Editing a nanobody against a DUF4219 domain-containing protein

The target, a DUF4219 domain-containing protein from asterids, possibly one domain of a longer chain: MASNSDSQSSLIPIFDGDDYDYWKIKIRTVLRAEGLWNIVEKGFAEPEDEADLSEAELKKLESSRCQDARALSKLQMGVTKPIFTRISTASTAKEAWEILEGEFHGDEKVRSINLQSLKKDF

The starting binder, a nanobody (VHH) of 118 residues: EVQLVESGGGLVQAGGSLRLSCAASGSTLSNMLTRWYRQAPGKQRELVASINSDGITNYVDSVKGRFTISRDNAENTLYLQMNSLKPEDTAVYYCWDLDYGSIPKEYWGQGTQVTVSS

Co-folded model of the target and the binder:
Amino acid sequence: MASNSDSQSSLIPIFDGDDYDYWKIKIRTVLRAEGLWNIVEKGFAEPEDEADLSEAELKKLESSRCQDARALSKLQMGVTKPIFTRISTASTAKEAWEILEGEFHGDEKVRSINLQSLKKDF
Amino acid sequence: EVQLVESGGGLVQAGGSLRLSCAASGSTLSNMLTRWYRQAPGKQRELVASINSDGITNYVDSVKGRFTISRDNAENTLYLQMNSLKPEDTAVYYCWDLDYGSIPKEYWGQGTQVTVSS
Repeated sequence: MASNSDSQSSLIPIFDGDDYDYWKIKIRTVLRAEGLWNIVEKGFAEPEDEADLSEAELKKLESSRCQDARALSKLQMGVTKPIFTRISTASTAKEAWEILEGEFHGDEKVRSINLQSLKKDF
Repeated sequence: EVQLVESGGGLVQAGGSLRLSCAASGSTLSNMLTRWYRQAPGKQRELVASINSDGITNYVDSVKGRFTISRDNAENTLYLQMNSLKPEDTAVYYCWDLDYGSIPKEYWGQGTQVTVSS
């Protein structure tokens, strides 16, 4: 029994493609409890160039990158392998979240969101 | 909420001077990396000058010796003193701030037009 080196990962709700709205509420609560929900919901700014950052500013940016990686890891652990392949290209927790939201929110809401996105593009 | 408001742009003859201001609210510029960017018509936005939380400044080569970035902590205002202006300095100038609250978030001003005539 060595499928998981972190016993806390066994507490993460698993999304297998069914009941997305139920899973979404539970995983968001897990992320909030760990102080990670803000970085999933809002993302964080990556400046175009780091050369002018002070040492203190770089530390803050690196802390945010670390928080994002922790959040992304929890989303990845919170899905089954077929779902993981859909978010595997996401480089941030916010990207992964938005992929899941766009693909699995209920049929009518997903169609409504997609239609709204197309209207925004035009 | 953070707001950045630029002022001080306008029309000026080559060789002249302007001072741009960026007043901040909802953020303390003295603890932040702040930058001036500019975008000329048909060109990509470029960094002009920056000042970090340690007060260290940086400039693009084309403005070195002519432009000076500074920050007034008491007024929470960023400045760009532009001397010896040239027609190629014509652009919309933007103030930019990276607010390091709990999560880094960038903010942009609305822009102020600088036009340098020959």

The site runs from a target helix bearing Asn38, Ile39 and Lys42, through a loop spanning Gly43 to Ser54, into a helix bearing Glu57, Lys60, Leu61, Ser64 and Gln67. Numbering is sequential along each chain and follows no antibody scheme. All structures and binding effects described here are predicted by computation, and none is measured at the bench. Each mutant is made from the incumbent, the best design so far, and compared with it. The first incumbent is the starting nanobody, which the model cannot place on the target with confidence.

(1) With threonine in place of Ser50, in the binder's CDR2, the mutant scores below the incumbent. The edit keeps the hydroxyl and adds a methyl group. Neither design has a dependable pose, so contacts cannot explain the decline, and serine stays.

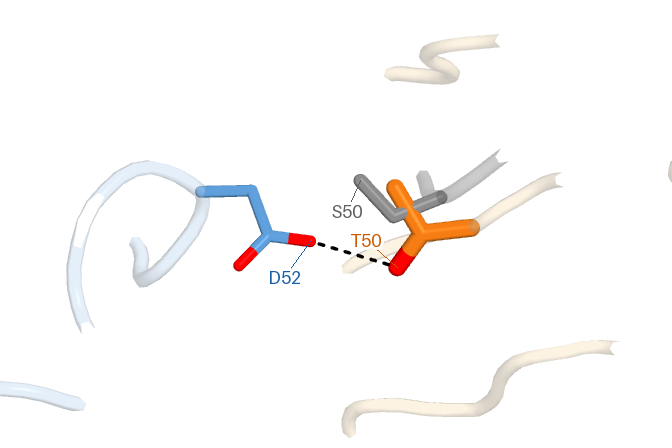
Threonine in place of Ser50 beside target Asp52, with the old side chain gray, the new one orange and target residues blue. Throughout, dashed lines are the polar contacts of just the one model drawn; the discussion ignores those that don't recur across predictions.

(2) Isoleucine in place of Leu33 in CDR1, together with aspartate in place of Pro104 in CDR3, is predicted to be harmful. One edit moves a side-chain branch toward the backbone, and the other trades a rigid ring for a charge. The binder's placement remains uncertain, and neither edit can be singled out.

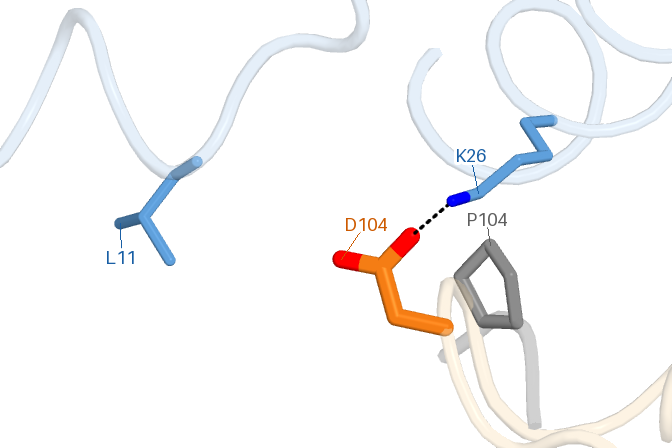
Aspartate in place of Pro104, with target Leu11 and Lys26 and the old binder laid onto the new pose.

(3) A mutant with alanine in place of Leu98 and aspartate in place of Tyr100 is less likely to bind, by the model. Both edits strip nonpolar surface from CDR3. That may matter, but without a reliable pose it is only a guess, and both are dropped.

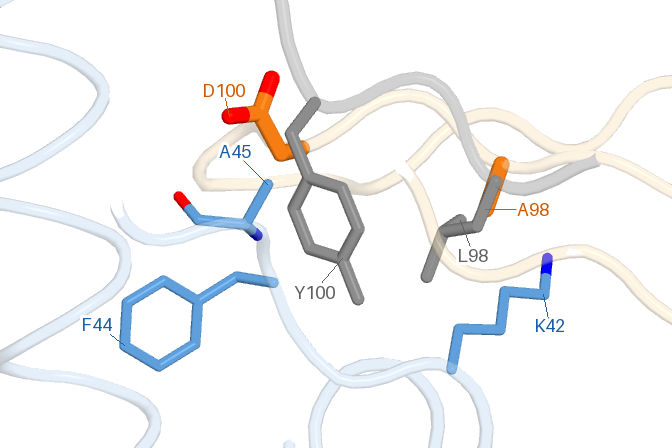
Alanine in place of Leu98 and aspartate in place of Tyr100, overlaid on the new pose with target Lys42, Phe44 and Ala45.

(4) Lysine in place of Asn31, in CDR1, is predicted to be harmless, though no help. The added positive charge leaves the binding mode unresolved, and the incumbent keeps its asparagine.

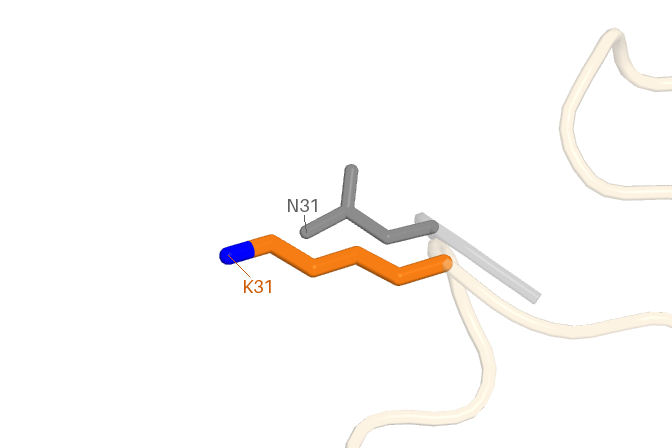
Lysine in place of Asn31, with no target residue near enough to draw.

(5) Putting lysine in place of Tyr100 and aspartate in place of Ile103 gives a mutant that scores below the incumbent. Two largely hydrophobic CDR3 side chains become charged, which would make them costlier to bury. No trustworthy complex is available to test that idea, and the pair is discarded.

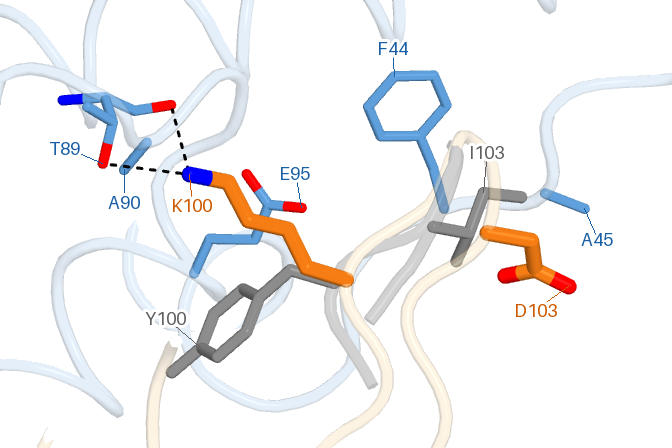
Lysine in place of Tyr100 and aspartate in place of Ile103, overlaid on the new pose with target Phe44, Ala45, Thr89, Ala90 and Glu95.

(6) Leucine in place of Ser50 is predicted to be harmful. Again there are no dependable contacts to consult. Threonine and leucine are both bulkier than serine and both fare worse, which suggests limited room at this CDR2 position.

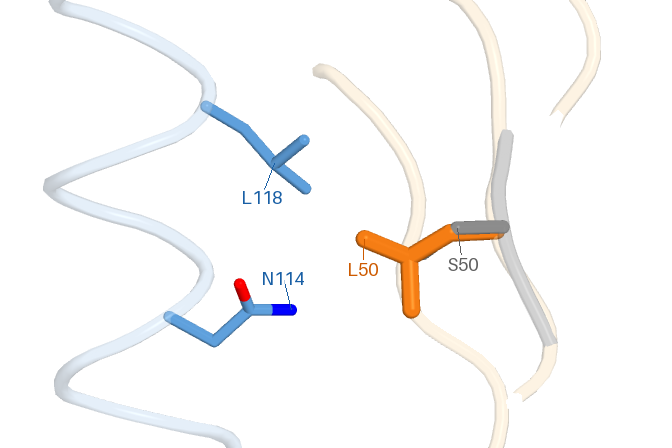
Leucine in place of Ser50, overlaid on the new pose with target Asn114 and Leu118.

(7) With methionine in place of Leu98, in CDR3, the mutant is more likely to bind, by the model. A credible pose now emerges, in which Met98 rests against Ala45 and Pro47 of the target loop. An unbranched, flexible side chain may follow this small nonpolar patch better than leucine can, although leucine has no reliable contacts for comparison. This mutant becomes the incumbent.

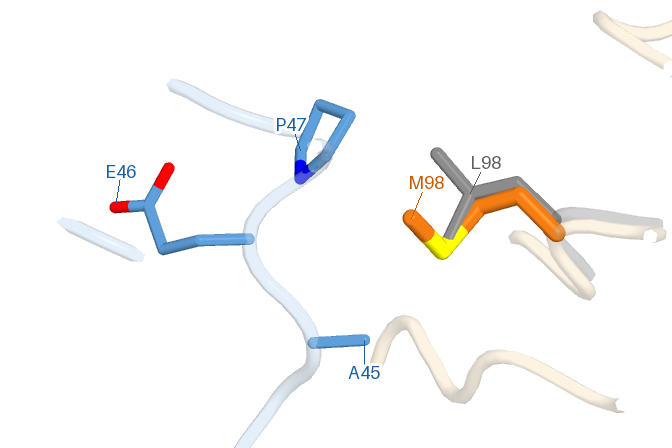
Methionine in place of Leu98, with target Ala45, Glu46 and Pro47.

(8) Glutamate in place of Met32 and tyrosine in place of Leu33, both in CDR1, give a mutant that scores below the incumbent. Before the edits, Met32 lies against target Glu57 and Lys60, while Leu33 touches target Asp52 and Leu53 and hydrogen-bonds to Glu57 through its backbone. Afterward the pose is uncertain. Repulsion from Glu57 or crowding by the tyrosine ring could be responsible, and both edits are dropped.

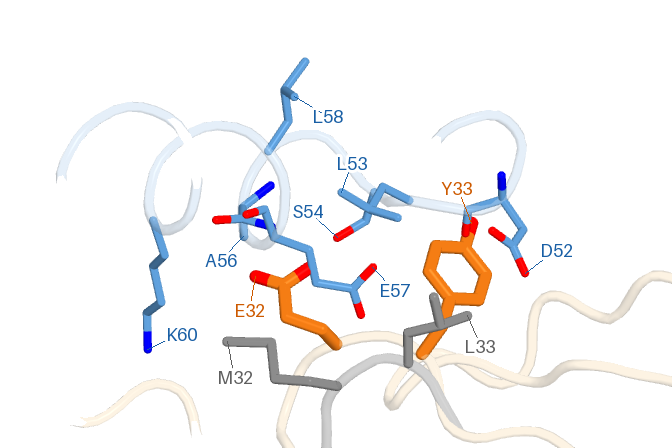
Glutamate in place of Met32 and tyrosine in place of Leu33, laid onto the earlier pose near target Asp52, Leu53, Glu57 and Lys60.

(9) Glycine in place of Asn52, in CDR2, is predicted to be very harmful. The binder's asparagine hydrogen-bonds to the backbone of the target's Asp52, and the mutant can no longer be placed reliably. Glycine removes the bonding side chain and may also loosen CDR2, so asparagine is retained.

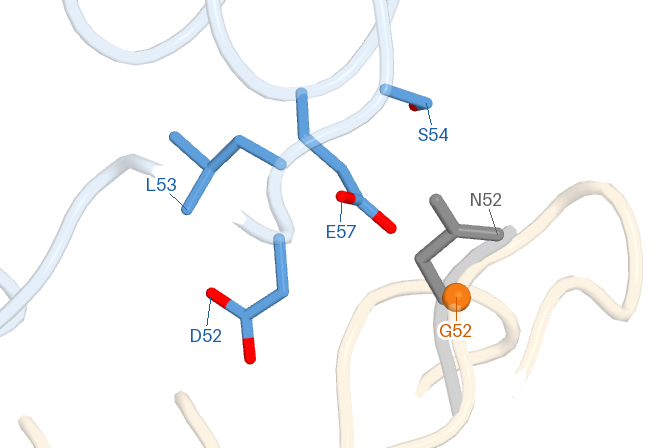
Glycine in place of Asn52, laid onto the earlier pose near target Asp52, Leu53, Ser54 and Glu57.

(10) The mutant with asparagine in place of Asp54, also in CDR2, scores below the incumbent. The aspartate only grazes target Ser54, yet neutralizing it leaves the pose in doubt. So faint a contact does not explain the result. Aspartate stays.

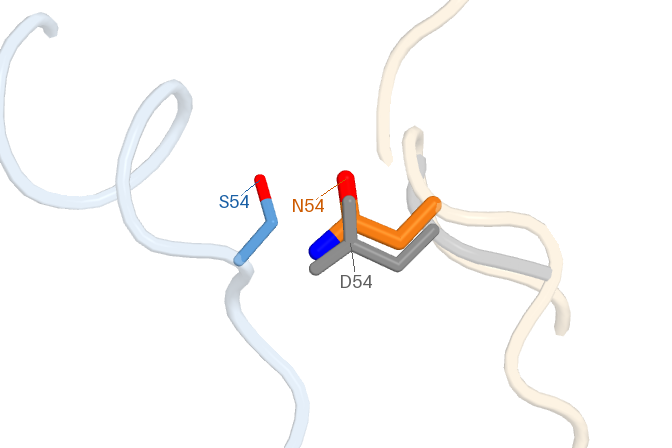
Asparagine in place of Asp54, with target Ser54.

(11) Valine in place of Met32 and lysine in place of Met98 together make binding less likely, by the model. The incumbent's methionines cover target Glu57 and Lys60 from CDR1 and target Ala45 and Pro47 from CDR3, whereas the mutant has no settled position. Valine has a shorter reach, and lysine brings charge to a nonpolar patch. Either could account for the loss, and neither is kept.

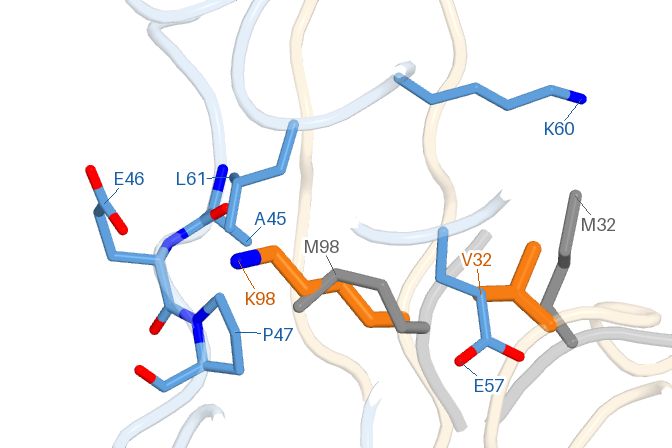
Valine in place of Met32 and lysine in place of Met98, laid onto the earlier pose near target Ala45, Pro47, Glu57 and Lys60.

(12) With phenylalanine in place of Tyr100, in CDR3, the mutant scores far above the incumbent. Tyrosine lies against target Glu57 and Lys60, and phenylalanine keeps those contacts while also reaching target Leu53. Without its hydroxyl, the ring probably nestles better between the leucine and the hydrocarbon stems of the charged residues. The gain comes despite lost hydrogen bonds, from the backbone of binder Leu33 to target Glu57 and from binder Ser53 to target Ser54. The new incumbent carries Met98 and Phe100.

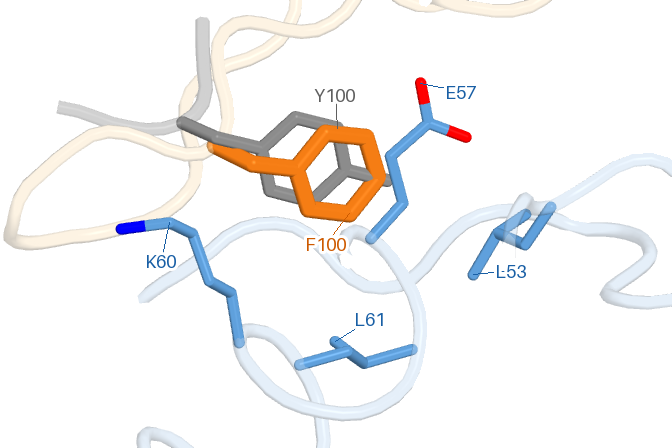
Phenylalanine in place of Tyr100, with target Leu53, Glu57, Lys60 and Leu61.

(13) Isoleucine in place of Leu33, combined with lysine in place of Arg35 in CDR1, is predicted to be very harmful. Isoleucine keeps leucine's contacts with target Asp52 and Leu53 and adds packing and a backbone hydrogen bond with Glu57. Binder Asn58 also gains a hydrogen bond to target Asp52, and Phe100 reaches target Leu61. However, arginine's salt bridge with Asp52 and hydrogen bond to the target's Asp49 backbone give way to glancing contacts from lysine. That loss is the likelier cause, though this mutant alone cannot show it. The incumbent stands.

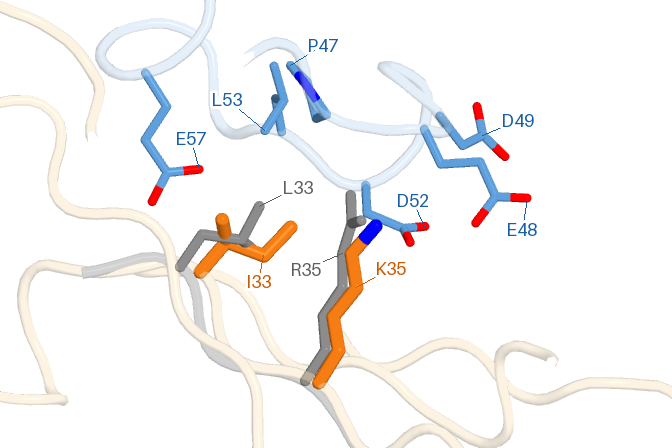
Isoleucine in place of Leu33 and lysine in place of Arg35, with target Asp49, Asp52, Leu53 and Glu57.

(14) Valine in place of Ile103, in CDR3, scores level with the incumbent. Isoleucine touches target Asn38, Ile39 and Phe44, while the shorter valine reaches only Ile39. A new hydrogen bond from binder Ser102 to target Asn38 may make up the difference. Isoleucine stays.

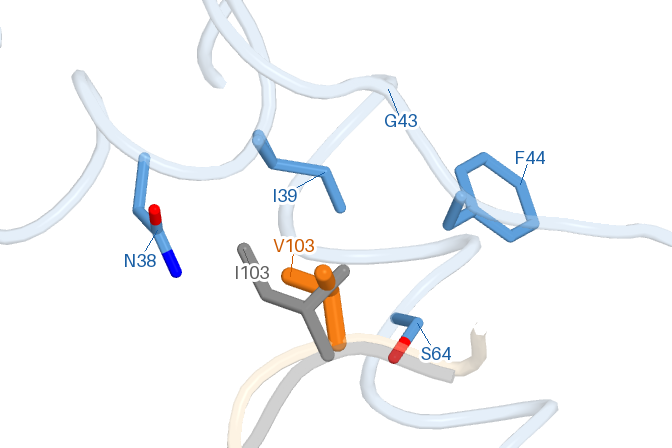
Valine in place of Ile103, with target Asn38, Ile39 and Phe44.

(15) A mutant with glutamate in place of Phe100 is far less likely to bind, by the model. The ring that covers target Leu53, Glu57 and Lys60 is gone, and so is any dependable pose. A carboxylate might pair with Lys60, but it would also face Glu57 and offer little to Leu53. The edit is rejected.

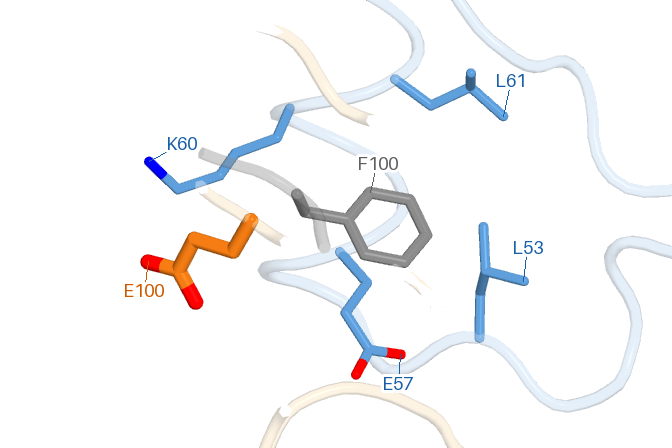
Glutamate in place of Phe100, laid onto the earlier pose near target Leu53, Glu57, Lys60 and Leu61.

(16) Lysine in place of Arg35, this time alone, scores far below the incumbent. Lysine preserves the salt bridge with target Asp52 but loses the hydrogen bond to the Asp49 backbone. Binder Leu33 also loses touch with target Leu53, while binder Asn58 gains a hydrogen bond to Asp52. This edit thus suffices for a large decline like that of mutant 13. Positive charge is apparently not enough, perhaps because arginine's broad guanidinium group can engage both partners at once. Arginine stays.

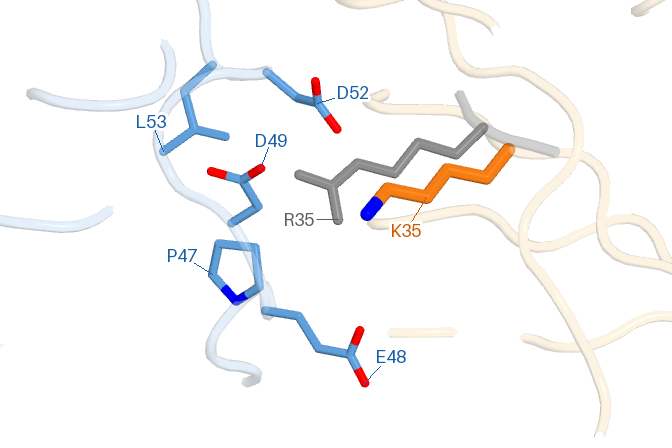
Lysine in place of Arg35, with target Asp49, Asp52 and Leu53.

(17) Phenylalanine in place of Met98 is predicted to make little difference. The ring keeps methionine's contacts with target Ala45 and Pro47 and adds Glu46, and Phe100 reaches target Leu61. Against this, the binder's framework Arg45 loses its salt bridge with target Glu48. The gains and the loss may cancel, and methionine is retained.

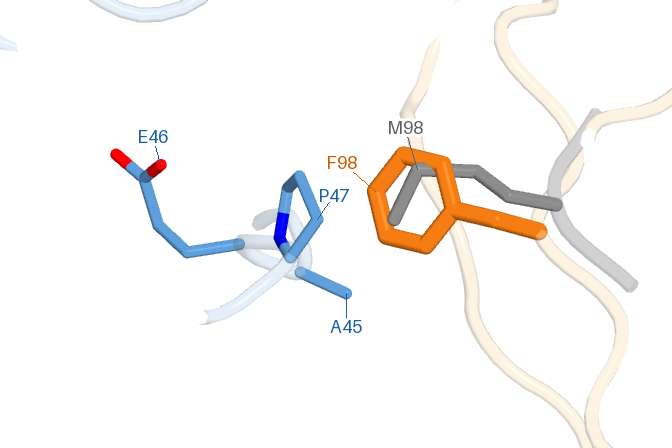
Phenylalanine in place of Met98, with target Ala45, Glu46 and Pro47.

(18) With threonine in place of Phe100, the mutant scores far below the incumbent. The packing against target Leu53, Glu57 and Lys60 gives way to an uncertain pose. Since neutral threonine, like glutamate, causes a large drop, charge alone seems an insufficient explanation. The position probably needs a large nonpolar surface, and phenylalanine stays.

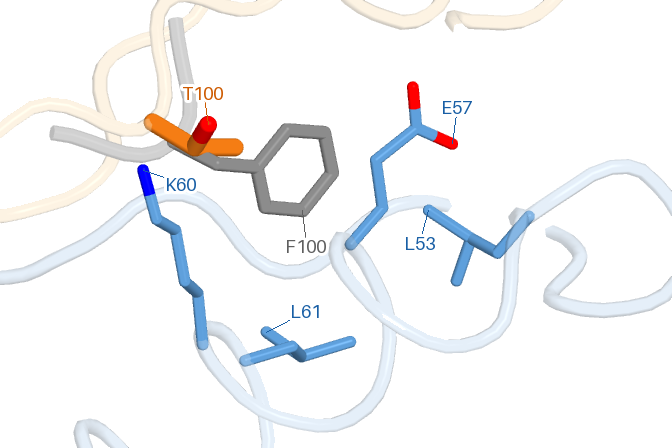
Threonine in place of Phe100, laid onto the earlier pose near target Leu53, Glu57, Lys60 and Leu61.

(19) Glutamine in place of Lys105 and methionine in place of Glu106, both in CDR3, are together predicted to be helpful. The lysine sits close to the target's similarly charged Lys42, whereas glutamine is neutral and hydrogen-bonds to the backbone of target Gly43. Methionine touches target Ala45 as glutamate does, but offers a nonpolar surface. Relieved repulsion and better-matched packing are both plausible, and the credit cannot be divided. Both edits are carried forward.

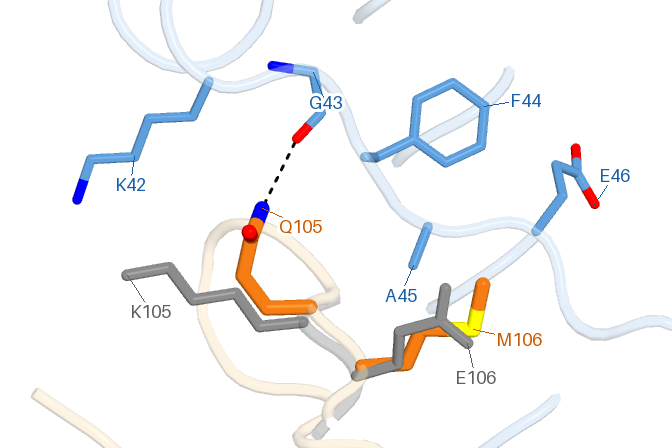
Glutamine in place of Lys105 and methionine in place of Glu106, with target Lys42, Gly43 and Ala45.

Mutant 19 is the best design overall. It differs from the start by Met98, Phe100, Gln105 and Met106, all in CDR3, and scores far above it, although the predicted interface carries only moderate confidence.

Its sequence is: EVQLVESGGGLVQAGGSLRLSCAASGSTLSNMLTRWYRQAPGKQRELVASINSDGITNYVDSVKGRFTISRDNAENTLYLQMNSLKPEDTAVYYCWDMDFGSIPQMYWGQGTQVTVSS

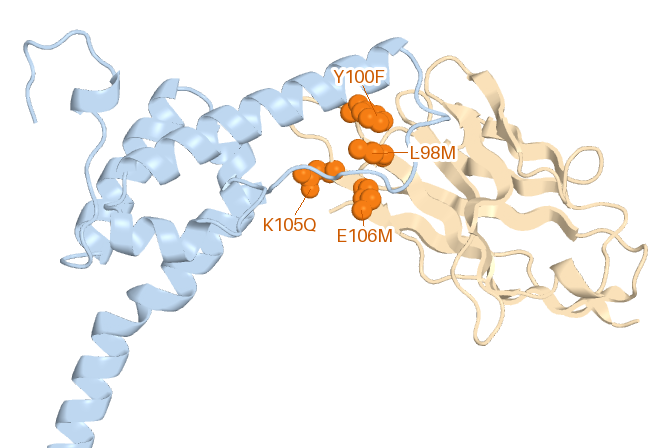
The whole final complex, with the target pale blue, the binder pale orange and the side chains that differ from the start as orange spheres.

The predictions favor a binder that covers the target's nonpolar patches with CDR3. Position 100 calls for a large hydrophobic ring against target Leu53, Glu57 and Lys60, with phenylalanine well ahead of tyrosine, glutamate and threonine. Position 98 suits methionine or phenylalanine over target Ala45 and Pro47, with binder Trp96 also resting on Pro47. Position 103 accepts isoleucine or valine against target Ile39. Beyond it, binder Pro104 forms a backbone-to-backbone hydrogen bond with target Ala45, and neutral glutamine and methionine are favored as a pair at 105 and 106.

The acidic part of the target loop calls for specific polar partners. The predictions favor arginine at binder position 35, engaging target Asp52 and the Asp49 backbone, and a small serine at 50, hydrogen-bonded to Asp52. In the final model, binder Leu33 packs alongside, binder Ser53 bonds to target Glu57, and framework Arg45 pairs with target Glu48. Binder Asn52 and Asp54 are also best left alone, although neither is among the final model's main contacts. The choices to avoid are lysine at 35, bulkier residues at 50, glycine at 52, small or charged residues at 100 and, more tentatively, positive charge beside the target's Lys42.